# Side-chain swaps in a nanobody against a cytochrome b6-f iron-sulfur subunit

A tyrosine closed the target's chain, offering a binder both a broad aromatic ring and a hydroxyl for hydrogen bonding. It belonged to a surface rich in tyrosine, lysine and arginine on the cytochrome b6-f complex iron-sulfur subunit from Erysipelotrichales.

Target sequence, possibly one domain of the protein: MIKNRILATKELKLNCNQGKVIRYQGRLVAIYKDSQKRYFYFSPYCPHLKCVIEFNEKDQTWNCPCHGSIFDCYGHLVSGPSTKPLKRY

The binder was a nanobody (VHH) of 123 residues, with three binding loops, CDR1, CDR2 and CDR3.

Starting sequence: QVQLQESGGGLVQAGGSLRLSCTTSGRTSLILSVSWFRQAPGEEREFVGAIIPITGTTDYADSVKGRFTISRDNAKNTFYLQMNSLKTEDTAVYYCAAKVLSDNPSPDEIRYWGQGTQVTVSS

Co-folded model of the target and the binder:
Amino acid sequence: MIKNRILATKELKLNCNQGKVIRYQGRLVAIYKDSQKRYFYFSPYCPHLKCVIEFNEKDQTWNCPCHGSIFDCYGHLVSGPSTKPLKRY
Amino acid sequence: QVQLQESGGGLVQAGGSLRLSCTTSGRTSLILSVSWFRQAPGEEREFVGAIIPITGTTDYADSVKGRFTISRDNAKNTFYLQMNSLKTEDTAVYYCAAKVLSDNPSPDEIRYWGQGTQVTVSS
Repeated sequence: MIKNRILATKELKLNCNQGKVIRYQGRLVAIYKDSQKRYFYFSPYCPHLKCVIEFNEKDQTWNCPCHGSIFDCYGHLVSGPSTKPLKRY
Repeated sequence: QVQLQESGGGLVQAGGSLRLSCTTSGRTSLILSVSWFRQAPGEEREFVGAIIPITGTTDYADSVKGRFTISRDNAKNTFYLQMNSLKTEDTAVYYCAAKVLSDNPSPDEIRYWGQGTQVTVSS
């Protein structure tokens, strides 16, 4: 019987003002570290049609690659087609 | 579905040391971070420090850097706040809090809190 493993991102390196979508405990989570070294966690699924978001470091935004929704680094909606912000943990 | 319980608070002389424990139960494998906060009477709750298992890092408020250390014991589902070189201004109720990877995320930030433990530093 294969032992159940904790799925860790090996030595995740996350600089200030950086966000990544990572796998943690078998699930995807979006994680952002701000300039004050505070960590924020979001569902990585765009509320519109559930595409996985990507972080844009230049603009400090989460971008949905499917239909172009944009959320700020704290998950607030910037532009649609999503009508809802990113869900937070 | 995570419960947190602080312990280890008490009365200590200035310059002394104290170790607080934050024992976690429930879905503890889903903990994203554990943070310590403190609140003195008439003050707002203040960040003390955090341990971030995903990144393997700790972080501290400037007022406690070099004096306080956060650690964990995975076997006991327990996080520790080691407080050294204590000062009278460290007197407060200390809380641990956790963010967890829940089954039902919401648009509001969710953080689970313990009930707090009193630390009193006398001169």

All structures and binding outcomes here were computed, with no experimental measurement behind them. Residues were numbered sequentially along each chain, not by an antibody scheme. Each mutant was made from, and compared with, the best design so far, called the parent sequence.

## S102F

Set against the parent sequence, the S102F mutant was predicted to bind less well. The swap replaced a small polar serine in CDR3 with a large hydrophobic ring. Neither this mutant nor the starting nanobody could be placed reliably on the target, so no contact could explain the loss.

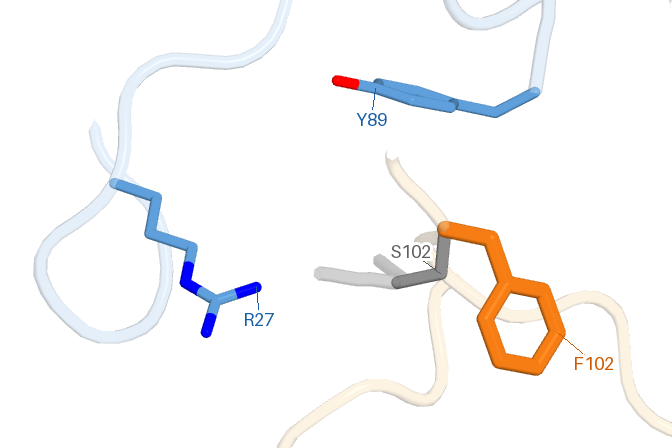
The S102F swap is shown with the old side chain in gray, the new one in orange, and target Arg27 and Tyr89 in blue. Each close-up shows one of several predicted models, with close polar atoms joined by dashes; the text follows the consensus of the predictions, so the two can differ.

## K99R

Once K99R was introduced, the modelled interaction weakened. Arginine preserved the positive charge in CDR3 but spread it over a wider, flatter group. With the binding geometry unresolved, the cause stayed unknown, and Lys99 remained.

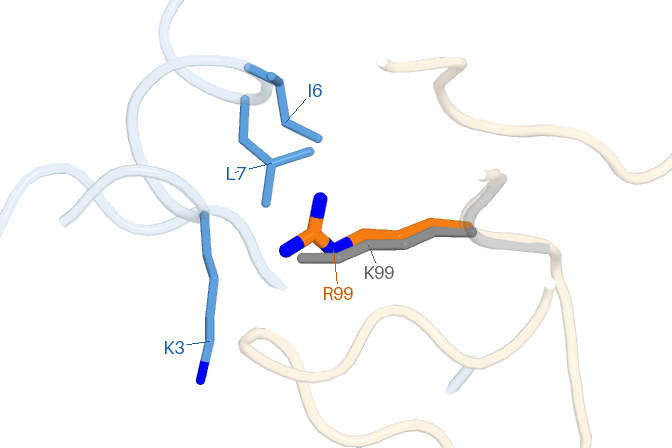
K99R is shown with target Lys3, Ile6 and Leu7, the parent laid onto the mutant's pose.

## P107T

P107T seemed to diminish predicted affinity. Proline restricts the backbone, so threonine may have loosened CDR3, although there was no dependable complex against which to check that idea.

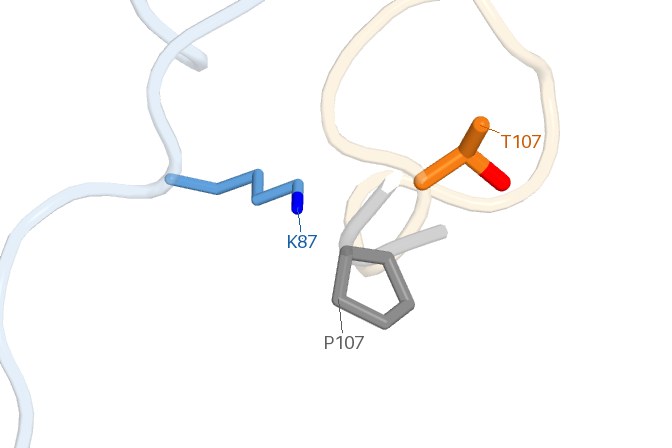
P107T is shown with target Lys87, the parent laid onto the mutant's pose.

## L32I+I110Y

Upon L32I+I110Y, the complex was expected to form less readily. One swap moved a side-chain branch closer to the CDR1 backbone, and the other added an aromatic ring to CDR3. They came together and the docking was uncertain, so neither could be blamed alone.

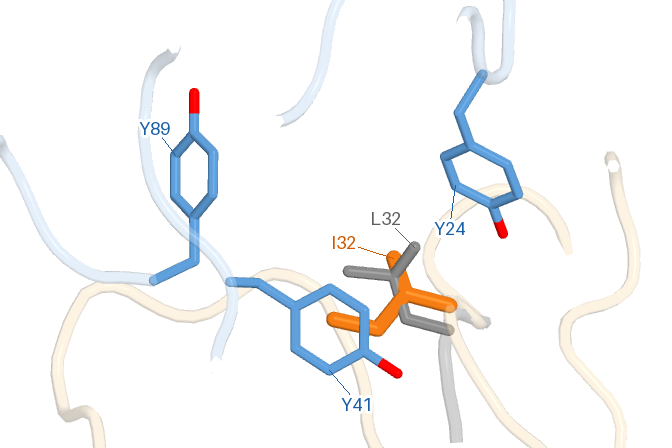
L32I is shown with target Tyr24, Tyr41 and Tyr89.

## T57D

The T57D mutant was about level with the parent sequence in computed binding. A negative charge in CDR2 might suit so basic a target, but the nanobody still had no settled position from which to identify a partner. The swap was not carried forward.

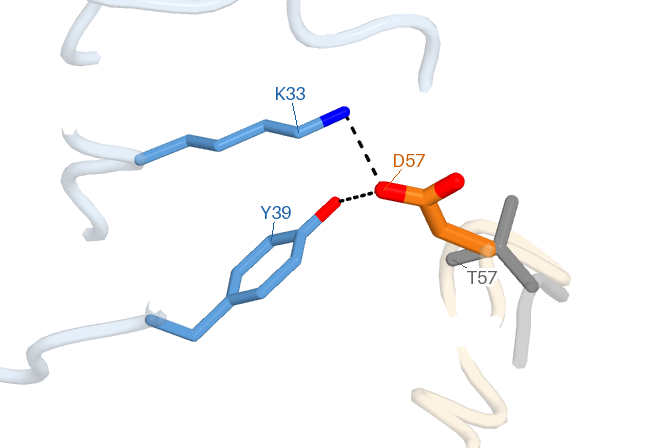
T57D is shown with target Lys33 and Tyr39.

## P53W

With P53W in place, the predicted interaction grew weaker. CDR2 traded a compact, rigid residue for the bulkiest one. Either the added volume or the freer backbone could have mattered, and the uncertain model could not distinguish them.

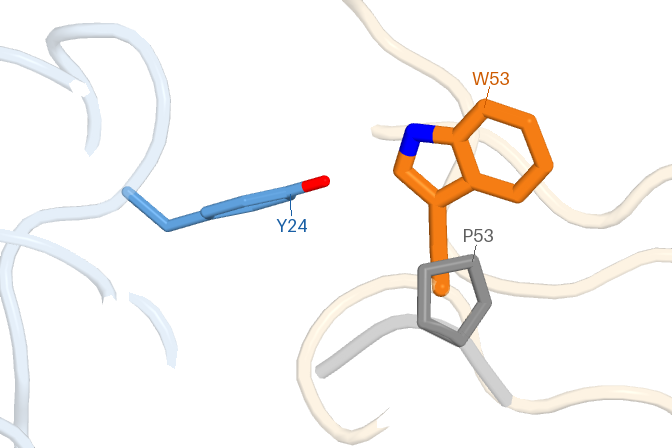
P53W is shown with target Tyr24, the parent laid onto the mutant's pose.

## L30A

L30A appeared to lower the computed affinity. Alanine removed most of a hydrophobic side chain from CDR1, but what the leucine had touched, if anything, could not be established.

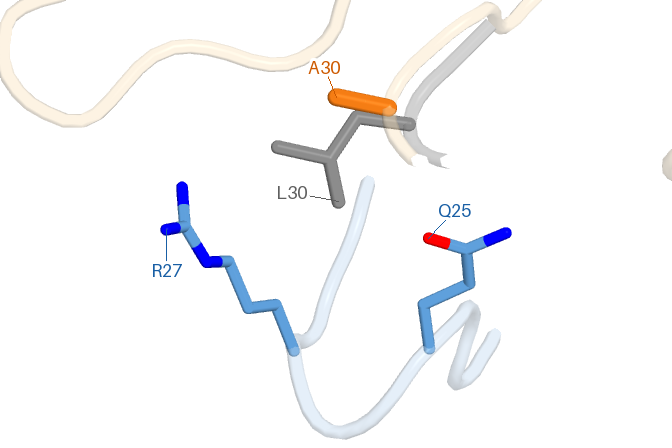
L30A is shown with target Gln25 and Arg27.

## T57R+D108E

After T57R+D108E, the complex was predicted to form about as readily as before. Unlike the parent sequence, this mutant gave interpretable contacts. Arg57 in CDR2 lay near target Lys33, bringing two positive charges together, while Glu108 in CDR3 only grazed target Arg88. Neither arrangement suggested much attraction, and the parent sequence stayed unchanged.

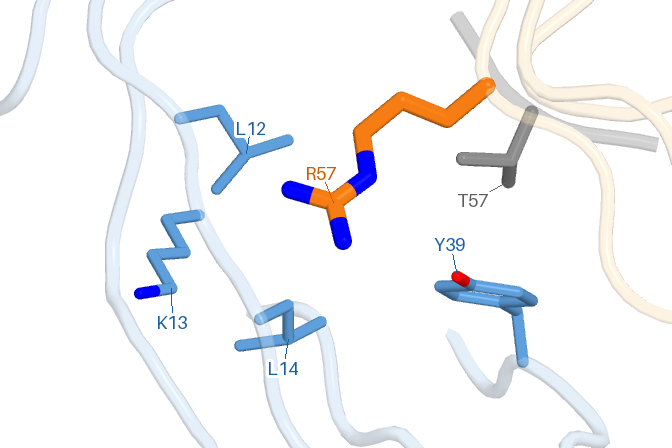
T57R is shown with target Leu12, Lys13, Leu14 and Tyr39.

## S106W

Compared with the parent sequence, S106W gave inferior predicted binding. A large indole replaced a small hydroxyl in CDR3 and may have been hard to accommodate, though no trustworthy contacts were available to show it.

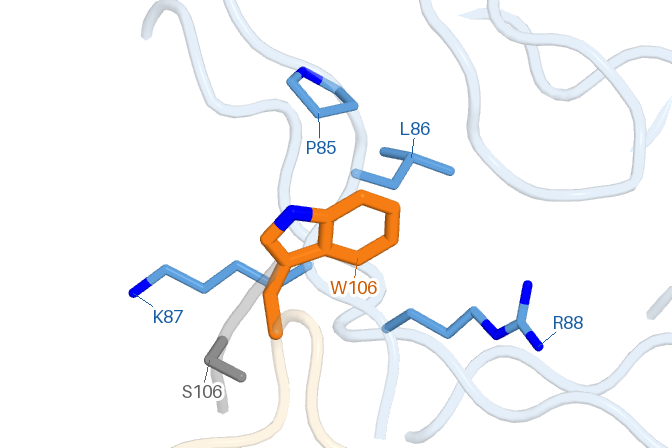
S106W is shown with target Pro85, Leu86, Lys87 and Arg88.

## P105L

Introducing P105L weakened the modelled interaction. Leucine kept this CDR3 position hydrophobic but lacked the ring that constrains the backbone. Loop shape was therefore a possible cause, though the nanobody's placement remained doubtful.

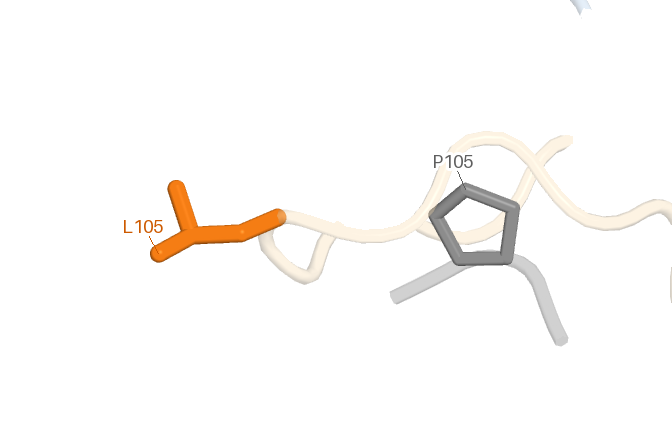
P105L is shown with the parent laid onto the mutant's pose and no target residue close enough to draw.

## S106T

S106T seemed to reduce the expected affinity. Threonine kept the hydroxyl and added just a methyl group. No reliable contacts explained the result, but losses with both threonine and tryptophan suggested that this CDR3 position preferred a small residue.

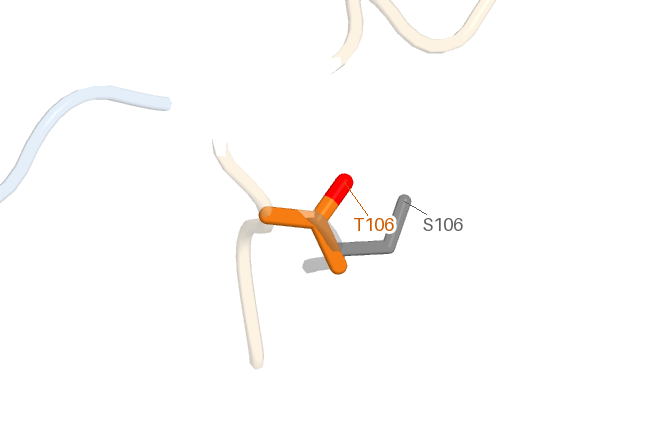
S106T is shown with the parent laid onto the mutant's pose and no target residue within drawing range.

## V100W

With V100W, the complex was computed to form less readily. The much larger side chain might have disturbed the folding of CDR3, but neither version docked convincingly enough to tell. The starting sequence was still the parent.

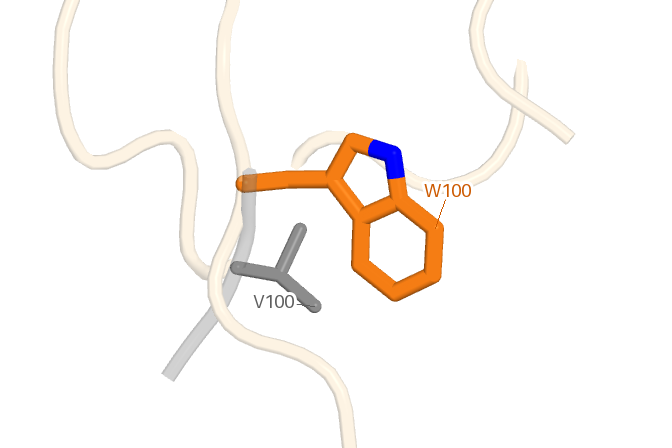
V100W is shown with no target residue near enough to draw.

## S33D

Set against the parent sequence, the S33D mutant was far superior in predicted binding. With serine at this CDR1 position, the nanobody had lacked a well-defined placement. Now it had one, in which Asp33 lay against target Tyr41 and formed a hydrogen bond to it.

A carboxylate is a strong acceptor for a tyrosine hydroxyl and reaches farther than serine does. That pairing plausibly anchored the loop, perhaps helped by the positive charge of the surrounding target surface. This mutant became the parent sequence.

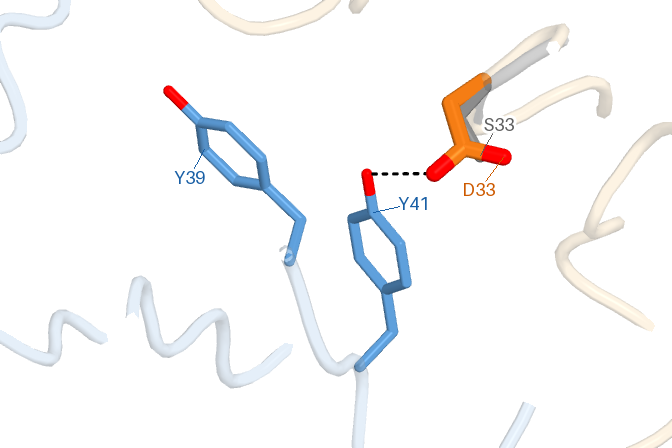
S33D is shown with target Tyr39 and Tyr41.

## D33M+P53L

Once D33M+P53L was introduced, the predicted interaction weakened sharply. Asp33 had been hydrogen-bonded to target Tyr41, whereas Pro53 in CDR2 had only brushed target Tyr24. After the swaps, the nanobody could no longer be positioned with confidence. Methionine cannot reproduce a carboxylate's hydrogen bonding, which made position 33 the likelier cause. However, replacing Pro53 had also hurt earlier, and this pair did not separate the two effects. Both swaps were dropped.

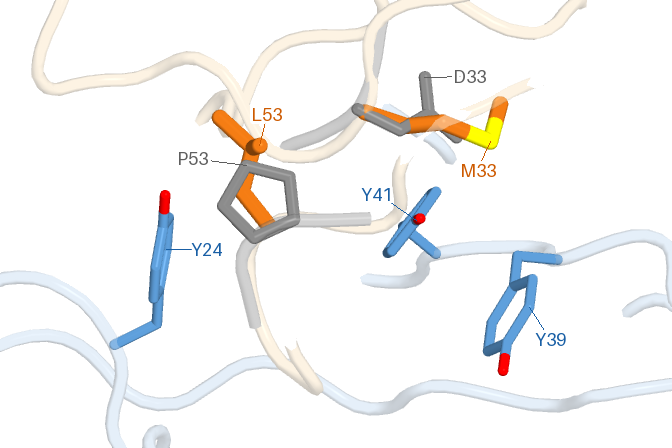
D33M+P53L is shown with target Tyr24, Tyr39 and Tyr41, the mutant laid onto the parent's pose.

## T57D on the Asp33 background

T57D now seemed to enhance predicted affinity. Thr57 in CDR2 had made only glancing contact with target Tyr39. Asp57 rested against that tyrosine, hydrogen-bonded to it and formed a salt bridge with target Lys33.

The same swap had made little difference in the starting sequence, which differed only at position 33. A reasonable inference was that Asp33 had to settle the nanobody before the charge at position 57 could count. That would also fit the earlier mutant carrying Arg57, which had fared no worse despite its positive charge. T57D joined the parent sequence.

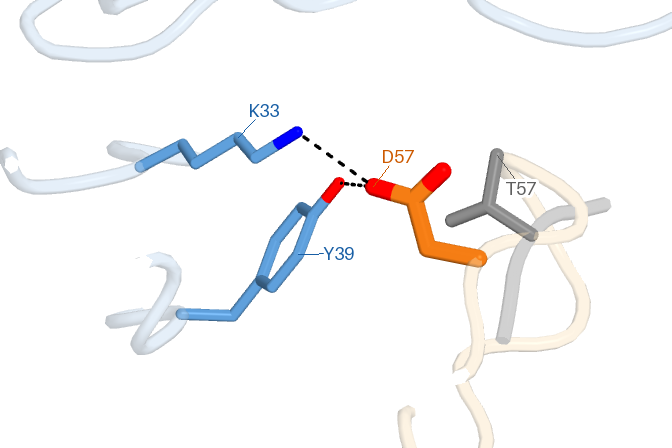
T57D is shown with target Lys33 and Tyr39.

## S102R+D108E

Upon S102R+D108E, both in CDR3, the complex was predicted to form more readily. Ser102 had made a backbone hydrogen bond to target Arg27. Arg102 instead hydrogen-bonded to the backbone of target Arg88 and lay against the terminal Tyr89. Arginine can reach a distant carbonyl while presenting a flat face to a ring, which may explain its fit on a positive surface. Phenylalanine, tried here on an earlier parent, had no side-chain donor.

Position 108 only skimmed target Arg88, as either aspartate or glutamate. Elsewhere, binder Leu30 gained contact with target Gln25, and binder Pro107 gained a backbone hydrogen bond to target Arg88. The contacts changed more at 102 than at 108, but neither swap was tested alone, so the credit belonged to the pair. Both were carried forward.

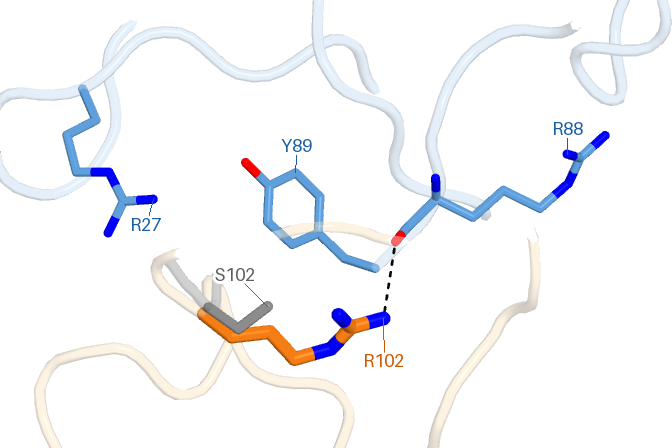
S102R is shown with target Arg27, Arg88 and Tyr89.

## P105V

Against the parent sequence, the P105V mutant was far inferior in modelled binding. Valine touched target Lys87 and Tyr89, as proline had, but other contacts shifted. Backbone hydrogen bonds from binder Leu101 to target Arg27 and from binder Pro107 to target Arg88 disappeared, as did the contact of binder Leu30 with target Gln25.

A new salt bridge between binder Glu109 and target Arg88 evidently did not compensate. Together with the earlier leucine result, this suggested that proline held CDR3 in a shape its neighbors depended on. Pro105 stayed.

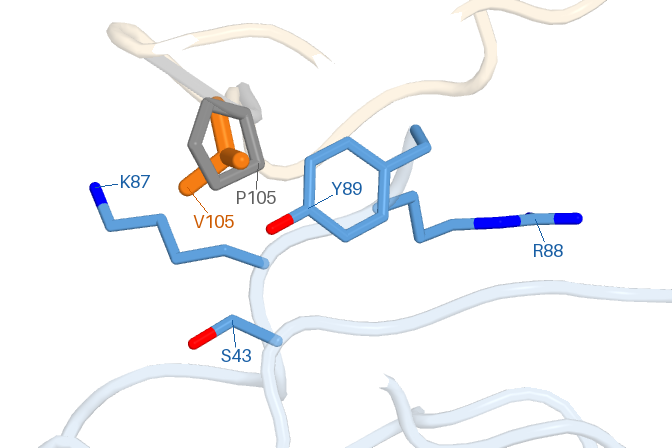
P105V is shown with target Ser43, Lys87, Arg88 and Tyr89.

## L101I+S106Y

With L101I+S106Y introduced into CDR3, the computed interaction weakened greatly. Ile101 still nestled among target Tyr24, Arg27, Val29 and Tyr89, but lacked leucine's backbone hydrogen bond to that arginine. Tyr106 preserved serine's main-chain hydrogen bond with the backbone of target Arg88. In CDR1, Leu30 moved from target Gln25 to target Arg27, and Ser29 took up contact with the glutamine.

Isoleucine branches next to the backbone and may have strained the loop, while larger residues at 106 had already fared poorly. Either swap could have contributed, and the modest contact changes did not fully explain so large a loss. Neither was kept.

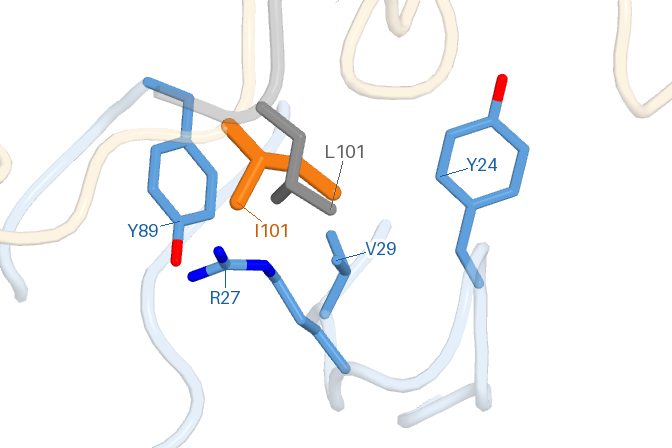
L101I is shown with target Tyr24, Arg27, Val29 and Tyr89.

## What the predictions favored

The best design carried S33D+T57D+S102R+D108E. It was predicted to bind far better than the start, with a confidently modelled interface.

Final sequence: QVQLQESGGGLVQAGGSLRLSCTTSGRTSLILDVSWFRQAPGEEREFVGAIIPITGDTDYADSVKGRFTISRDNAKNTFYLQMNSLKTEDTAVYYCAAKVLRDNPSPEEIRYWGQGTQVTVSS

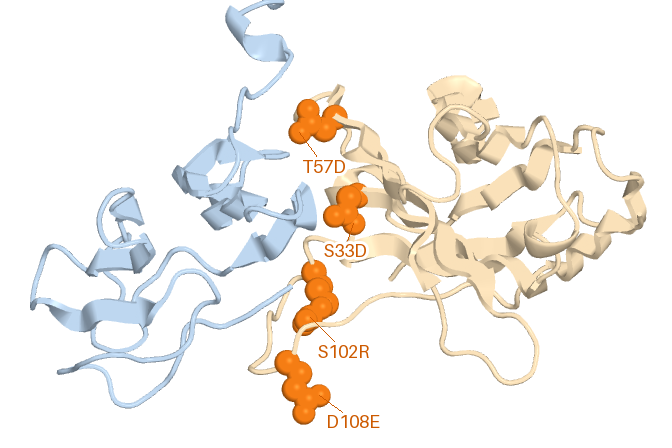
The whole final complex is shown with the target in pale blue, the binder in pale orange, and side chains that differ from the start as orange spheres.

The predictions favored short acidic side chains at binder positions 33 and 57, the first facing target Tyr41 and the second facing target Tyr39 and Lys33. Aliphatic residues covered the target's rings: binder Leu32 met Tyr24, Tyr41 and Tyr89, while binder Leu101 sat among Tyr24, Arg27, Val29 and Tyr89. Along the target's last three residues, the preferred CDR3 had a long hydrogen-bond donor in Arg102, tested only together with Glu108, and a compact Pro105, Ser106 and Pro107 segment that made its hydrogen bonds through the backbone.

The predictions disfavored replacing the prolines at 53, 105 and 107, enlarging Ser106, trimming Leu30 or exchanging Lys99 for arginine. Every mutant that added an aromatic ring also lost ground. Many of these comparisons came from uncertain complexes, so they offered weaker structural guidance. Overall, this tyrosine-rich, basic surface was best matched in the models by well-placed carboxylates, aliphatic packing and a CDR3 that kept its backbone hydrogen bonds.